# Fitting a nanobody to a charged helix-turn-helix surface

A surface rich in charged side chains is already well served by water. To bind it, a protein must replace that water with suitably placed charges and hydrogen bonds, while covering whatever nonpolar surface lies between them. The target here, an HTH cro/C1-type domain-containing protein from Actinomycetota, poses this problem across short helices and loops where arginines mingle with acidic residues and leucines.

Target sequence: MILVRQEIGDVLRDFRLQKGRTLRQVAGKASVALGYLSEVERGQKEASSEILASVAEALDVPISTIMREVGDRISVLEGLGGFPDVVPDDLVASVEPELSLH

Starting nanobody: QVQLQESGGGLVQPGGSLRLSCAASGFTFSDYDMYWVRQAPEKGLEWVSTIDDIRGKTYYKDSVKGRFTVSRDNAKNTLYLQMNSLKPEDAAQYYCAKGDDEDGNFDSSGLYFKYRGQGTQVTVSS

Predicted structure:
């Protein structure tokens, strides 16, 4: 089973660390509790749409960029799971994994 | 009690290399994100690099990407910063800093790098 909250949490943590921000800096700017944001990043809590928007704004990252990255990571996981509707045509685009494959 | 001890600084020419080390004690090193920050004379602290506790993934300020490499050895409780192609603007006192506790034991002063060492000086002479 693919847990979307785990992929969302990973993406948020990656963007935070890529921006050189500590958990405290982002939680403070987004007006969320430190422990709550930590649990969101670890996939232990589901973030509401409002919380995702607040964190995205605190990170100065568009929510669309976050969701696209989440979608890309989930797409890789779905390919590894061998979905029954896979059509291995010439039209299947190569998905560039976001460097999580090593 | 948290102790962080930086070493490996020195004087280099532009284009030169240095490897900084940070010996850590007084906490479970592998449980924390670790940071390199630096301070040039009469300037505030500037973030340089982060290494993730869970995945070991690395992150860099744009101006040092491709030149600096952060790493950690959890068996030795040591953080490293390999600095290549050094520029005069990299000259600073370099500090390692401990990140926030992810389990809710957050240090309220983490944004100000309460847990950092005495630093090690990097000088780049032109």
């Amino acid at each position: 089973m693919i847990l979307v909250r785990q992929e969302i949490g990973d993406v948020l943590r990656d963007f935070r660390l890529q921006k050189g921000r500590t958990l405290r800096q982002v939680a403070g700017k987004a007006s969320v509790a430190l422990g709550y944001l930590s649990e969101v990043e670890r996939g232990q809590k589901e973030a509401s749409s409002e919380i995702l928007a607040s964190v995205a704004e605190a990170l100065d990252v568009p929510i669309s960029t976050i969701m696209r990255e989440v979608g890309d990571r989930i797409s890789v996981l779905e390919g590894l799971g061998g979905f029954p509707d896979v059509v291995p045509d010439d039209l299947v685009a190569s998905v560039e994994p976001e460097l999580s494959l090593h | 009690q948290v102790q962080l001890q930086e070493s490996g600084g020195g004087l280099v020419q532009p284009g030169g290399s240095l490897r900084l080390s940070c010996a850590a004690s007084g906490f479970t090193f592998s449980d924390y994100d670790m940071y390199w920050v630096r301070q040039a004379p009469e300037k505030g602290l500037e973030w340089v690099s982060t290494i993730d506790d869970i995945r070991g993934k690395t992150y860099y300020k744009d101006s040092v990407k491709g030149r600096f490499t952060v790493s950690r050895d959890n068996a030795k409780n040591t953080l490293y910063l390999q600095m290549n192609s050094l520029k005069p603007e990299d000259a600073a006192q370099y500090y390692c800093a401990k990140g926030d506790d992810e389990d809710g034991n957050f240090d309220s002063s983490g944004l100000y790098f309460k847990y950092r060492g005495q630093g090690t000086q990097v000088t780049v002479s032109s």

Residues are numbered sequentially along each chain, not by an antibody scheme. Nothing here is measured in an assay: all structures and effects on binding are a model's predictions.

At the start, binder D33, D52 and D53 form salt bridges with target R13, while binder R55 and K57 pair with target D14. The binder's Y59 lies against target L17 and Q18, its Y35 against target T22, and its framework W47 against target K19 and G20. Each round makes one or two swaps in the parent sequence, meaning the best design so far, and is judged against it.

## CDR1, CDR2 and the helix bearing target R13

Round 1 combines R55K in CDR2 with D100S in CDR3, and the pair is predicted to weaken binding. In the parent sequence, R55 pairs with target D14 despite lying near the positive target R13, and D100 grazes target T22, L23 and R24. The variant cannot be placed reliably. Lysine keeps the positive charge and serine removes a negative one, but their effects cannot be separated.

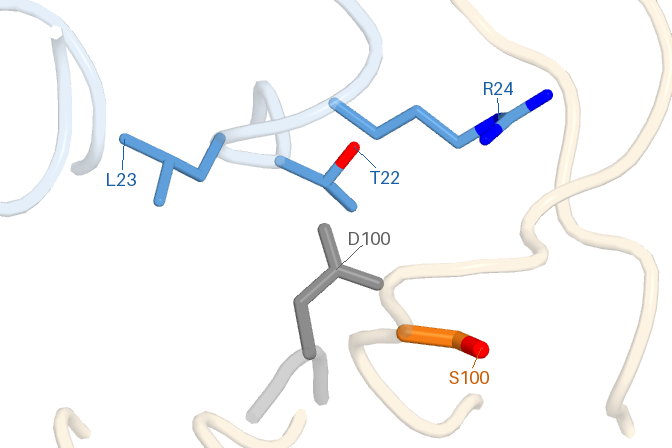
D100S beside target T22, L23 and R24, with the old side chain gray, the new one orange and target residues blue. These views use one predicted model apiece and draw its polar contacts as dashes; the discussion ignores those that don't recur across predictions.

In round 2, the CDR2 swap Y59M is predicted to weaken binding. Tyrosine hydrogen-bonds to target D14 and rests against target D14, L17 and Q18. Methionine has neither a hydroxyl nor a flat ring, which may explain why the variant finds no dependable pose.

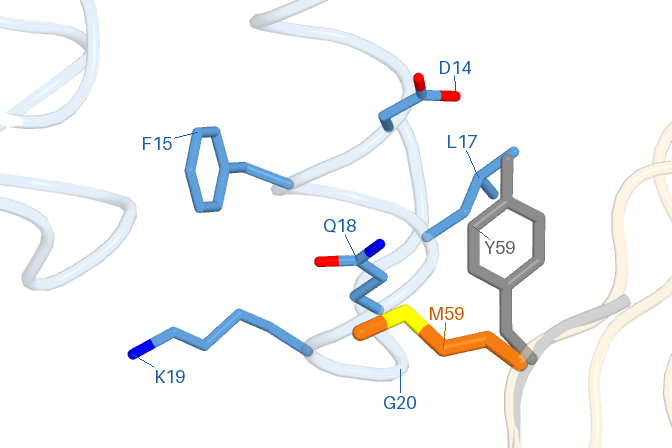
Y59M, laid onto the earlier pose, near target D14, L17 and Q18.

Round 3 makes D33E in CDR1 and N105L in CDR3, which together are predicted to strengthen binding. Where aspartate pairs with target R13, the longer glutamate also reaches target R16. Nearby, binder D53 gains a salt bridge to target R42, binder R55 gains one to target D10, and binder I54 settles against target R13. Position 105 has no lasting contact before or after, so the added reach is the likelier cause, although this round does not isolate it. Both swaps are carried forward.

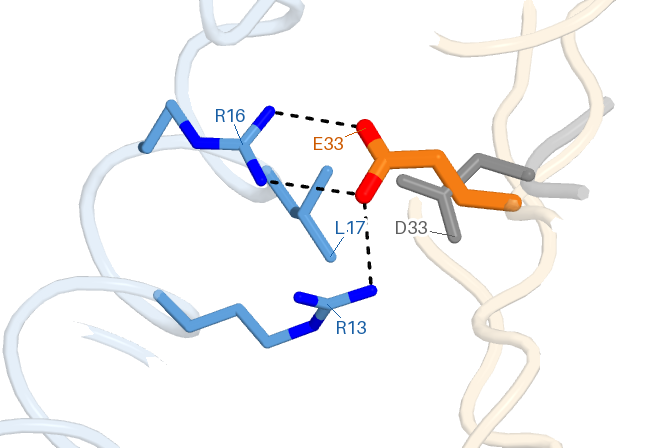
D33E with target R13, R16 and L17.

Predicted binding is essentially unchanged in round 4 by I54L in CDR2 and Y112W in CDR3. Leucine keeps isoleucine's contact with target R13 and adds target R42, while neither aromatic residue at 112 engages the target. Binder R55 also ends up near target R13 and R73, where repulsion may offset the extra packing. The parent sequence stays.

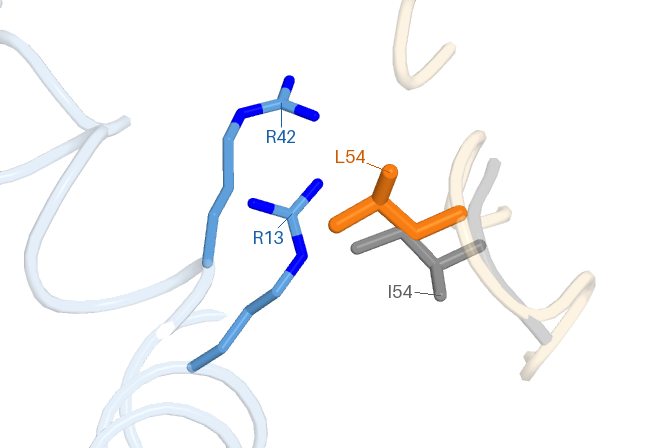
I54L with target R13 and R42.

Round 5 pairs I54F with E102D in CDR3 and is predicted to strengthen binding. Phenylalanine extends the packing from target R13 to R42, position 102 comes to brush target L34, and binder R55 gains a hydrogen bond to the backbone of target D10. An aromatic face suits arginine's flat, positive end, which could distinguish phenylalanine from leucine, but the shorter acid may contribute as well. Both swaps enter the parent sequence.

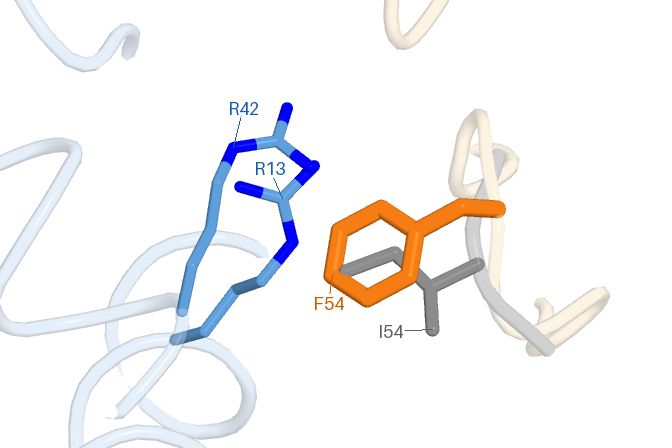
I54F with target R13 and R42.

In round 6, E33W in CDR1 and Y59N in CDR2 are predicted to weaken binding greatly. Tryptophan cannot replace the salt bridges to target R13 and R16, and asparagine is probably too short to span target D14, L17 and Q18 as tyrosine does. No reliable pose emerges, and either swap could be responsible.

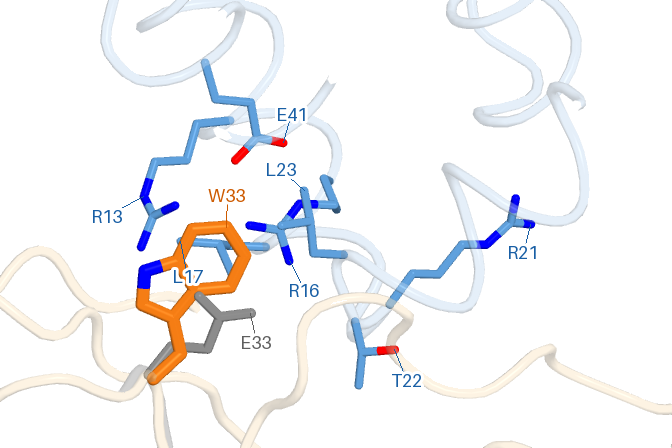
E33W, laid onto the earlier pose, near target R13, R16, L17 and E41.

The CDR1 swap F29I, in round 7, is predicted to strengthen binding. Neither side chain holds a contact with the target. Elsewhere, binder R55 loses its hydrogen bond to target D10, its packing against target R13 and its bridge to target D14, while binder E33 approaches the like-charged target E41. These changes do not explain the gain, though an effect on loop shape is possible. I29 is kept.

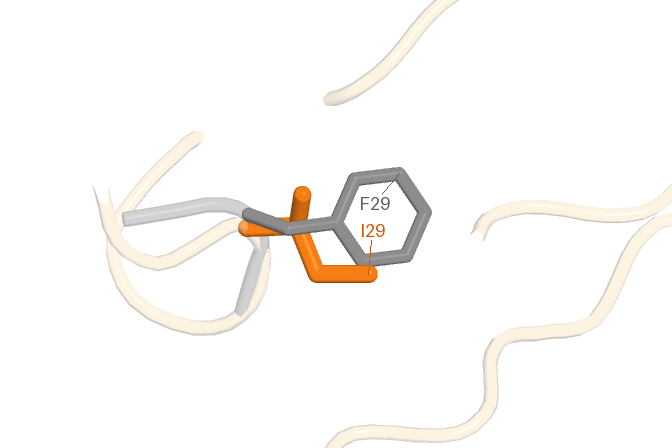
F29I, with no target residue close enough to be drawn.

## The patch around target T22 and R24

Round 8 introduces Y35L in CDR1 and G104V in CDR3, a combination predicted to weaken binding. Leucine only skims target T22, where tyrosine sat firmly. Valine now leans on that threonine, whereas glycine lay lightly against target R24. The pose shifts, and target Q25 trades a hydrogen bond from the backbone of binder G110 for contact with binder F106. Either the lost ring or the added bulk could cause the shift.

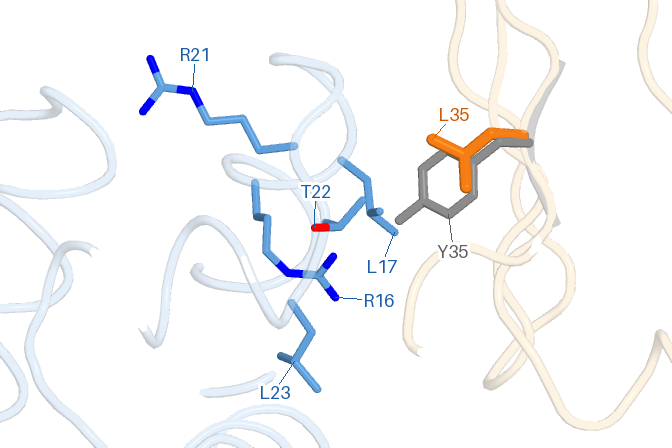
Y35L near target L17, R21, T22 and L23.

In round 9, the adjacent CDR3 swaps D101S and D102E are predicted to weaken binding. Serine picks up faint contact with target L23 and L34, where D101 had no steady partner. Position 102 loses a backbone hydrogen bond with target R24 and merely grazes target L34. A preference for aspartate at 102 would fit round 5 too, but neither round tests it alone.

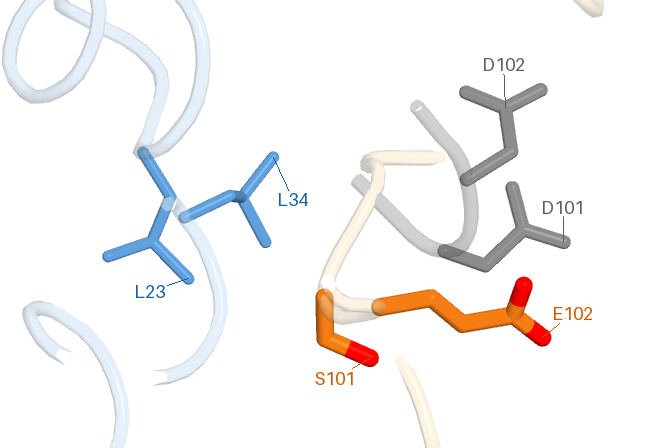
D101S and D102E near target L23 and L34, with the old binder laid onto the new pose.

Round 10 makes only D100W in CDR3, which is predicted to weaken binding. By now D100 forms a salt bridge with target R24. Tryptophan lies against the same arginine but cannot balance its charge, so an ion pair appears to be worth more here than aromatic contact.

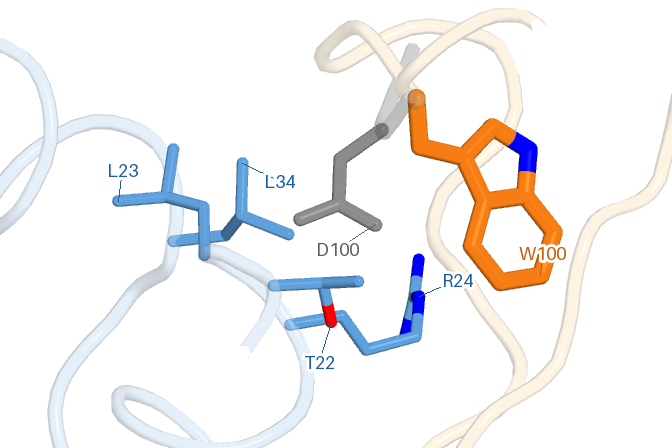
D100W with target T22, L23, R24 and L34.

## The charged residues of CDR2

R55V, the swap in round 11, is predicted to weaken binding sharply. The binder's arginine reaches target D10 to form a salt bridge, whereas the valine variant has no trustworthy pose. Valine is short, uncharged and branched close to the backbone, so it may both forfeit the ion pair and disturb the CDR2 turn.

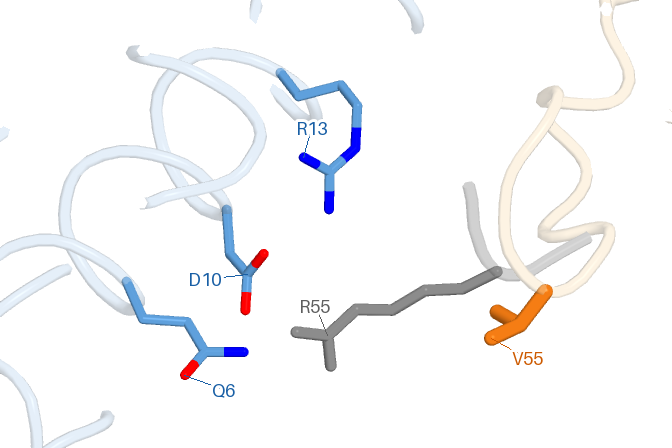
R55V, laid onto the earlier pose, near target Q6, D10 and R13.

Round 12 reverses a charge with D53K and is predicted to weaken binding. Aspartate pairs with target R42, but lysine puts a positive charge beside target R13. The disruption spreads, as binder F54 leaves target R42 and binder R55 loses its bridge to target D10. Repulsion from the target's arginines is the likely cause.

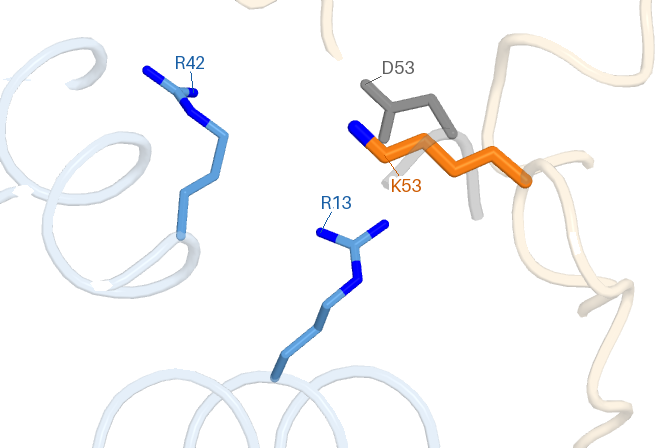
D53K with target R13 and R42.

## CDR3 and the target stretch from R24 to S38

In round 13, the CDR3 swap F106G is predicted to strengthen binding. Phenylalanine has no steady contact, and glycine only lightly meets target R24, A27, G28, V32 and L34. The main changes are in its neighbors: binder G104 and D107 form backbone-to-backbone hydrogen bonds with target L34 and R24, respectively, and binder D102 hydrogen-bonds to target S38. Glycine's small size and flexibility probably let the loop lie closer, outweighing the packing lost between binder W47 and target Q18 and between binder F54 and target R42. G106 joins the parent sequence.

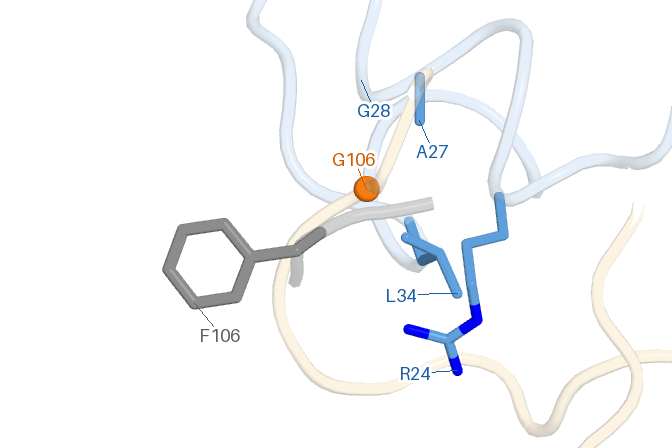
F106G near target R24, A27, G28 and L34, with the old binder laid onto the new pose.

Round 14 makes S108I in the same loop and leaves predicted binding about level. Serine sits against target G28 and K29, and isoleucine against target R24 and G28. The loop loses its hydrogen bonds to target S38 and L34, while binder F54 regains target R42 and the backbone of binder Y60 bonds to target Q18. Gains and losses seem to cancel, and serine stays.

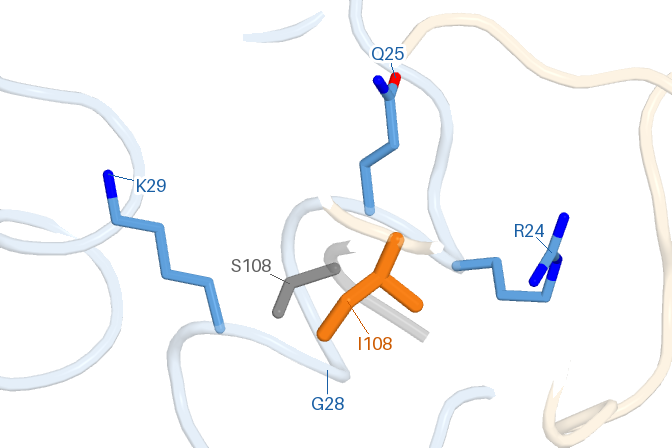
S108I with target R24, Q25, G28 and K29.

## The CDR1 and CDR3 contacts

Round 15 restores a starting CDR1 residue with E33D, which is predicted to weaken binding greatly. Aspartate still bridges to target R13 and R16, so the contacts at this position do not account for so large a change. Binder R55 and K57 now lie near target R13 and R73, respectively, hinting that the shorter acid keeps its partners at the cost of repulsion elsewhere.

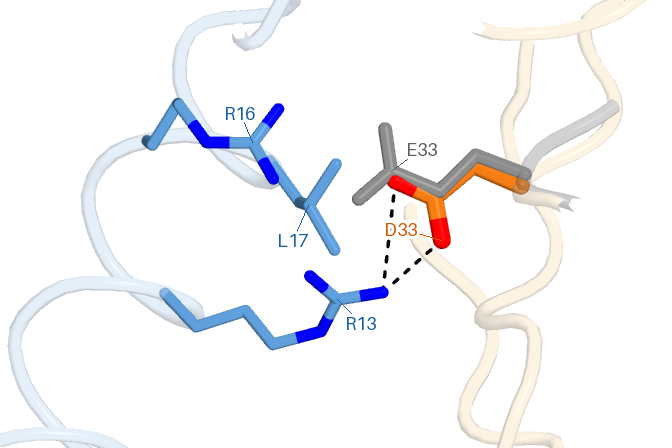
E33D with target R13, R16 and L17.

Together, Y35H in CDR1 and D107A in CDR3 are predicted to weaken binding severely in round 16. In the parent sequence, Y35 covers target T22, and D107 lies against target R24 and bonds to its backbone. The variant has no convincing pose. Histidine is smaller and more polar than tyrosine, and alanine offers less side-chain contact than aspartate, but the loss cannot be assigned to either.

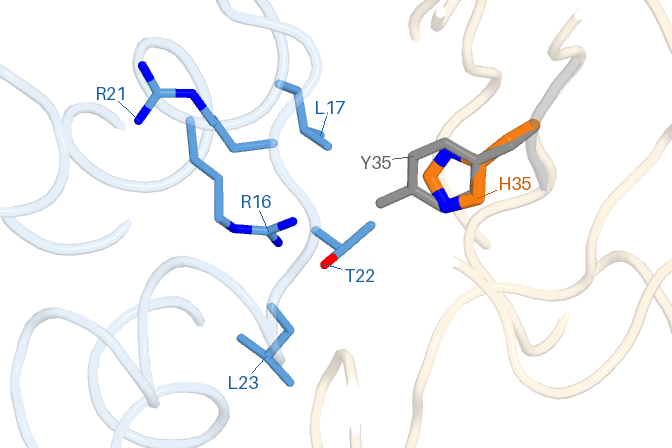
Y35H, laid onto the earlier pose, near target L17, R21, T22 and L23.

Round 17 places G106E and S108Y in CDR3, and these are predicted to weaken binding by a wide margin. Glutamate loses glycine's light contacts, and tyrosine only brushes target G28, where serine fitted against target G28 and K29. The hydrogen bonds to target S38 and L34 disappear, as does the packing of binder D100 against target L34. One or both larger side chains probably hold the loop away from the surface.

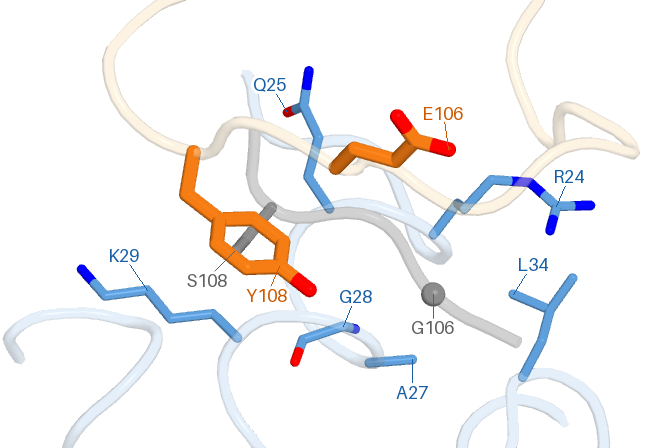
G106E and S108Y near target R24, G28, K29 and L34.

## The whole interface

The best design is the one from round 13. It carries F29I, D33E, I54F, E102D, N105L and F106G, has a confidently modelled interface, and is predicted to bind far more strongly than the starting nanobody.

Final sequence: QVQLQESGGGLVQPGGSLRLSCAASGFTISDYEMYWVRQAPEKGLEWVSTIDDFRGKTYYKDSVKGRFTVSRDNAKNTLYLQMNSLKPEDAAQYYCAKGDDDDGLGDSSGLYFKYRGQGTQVTVSS

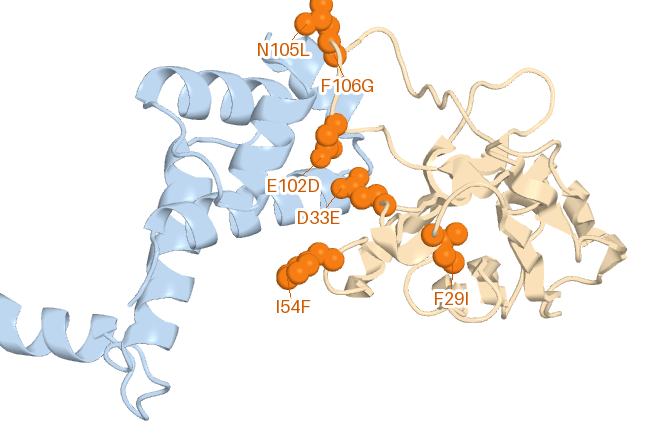
The whole final complex, with the target pale blue, the binder pale orange and the side chains that differ from the start shown as orange spheres.

The predictions favor acids facing the target's arginines. Binder E33 pairs with target R13 and R16, binder D52 and D53 with target R13, binder D100 with target R24, and binder D102 with target R42. Length matters as well as charge: glutamate is clearly preferred at 33, and aspartate tentatively at 102. Opposite target D14, the binder retains K57 and Y59, whose ring also covers target L17 and Q18. Binder R55 is favored over valine, although it has no steady contact in the final model.

In CDR3, the predictions favor glycine at 106, apparently so that the loop can bond backbone to backbone with target R24 and L34. Isoleucine is preferred at binder position 29 for reasons the contacts do not reveal, while support for binder Y35, F54 and L105 comes only from paired swaps. The changes to avoid, by these predictions, are a positive charge at binder position 53, a nonpolar replacement for the polar groups at 55, 59 or 100, and bulk at 106.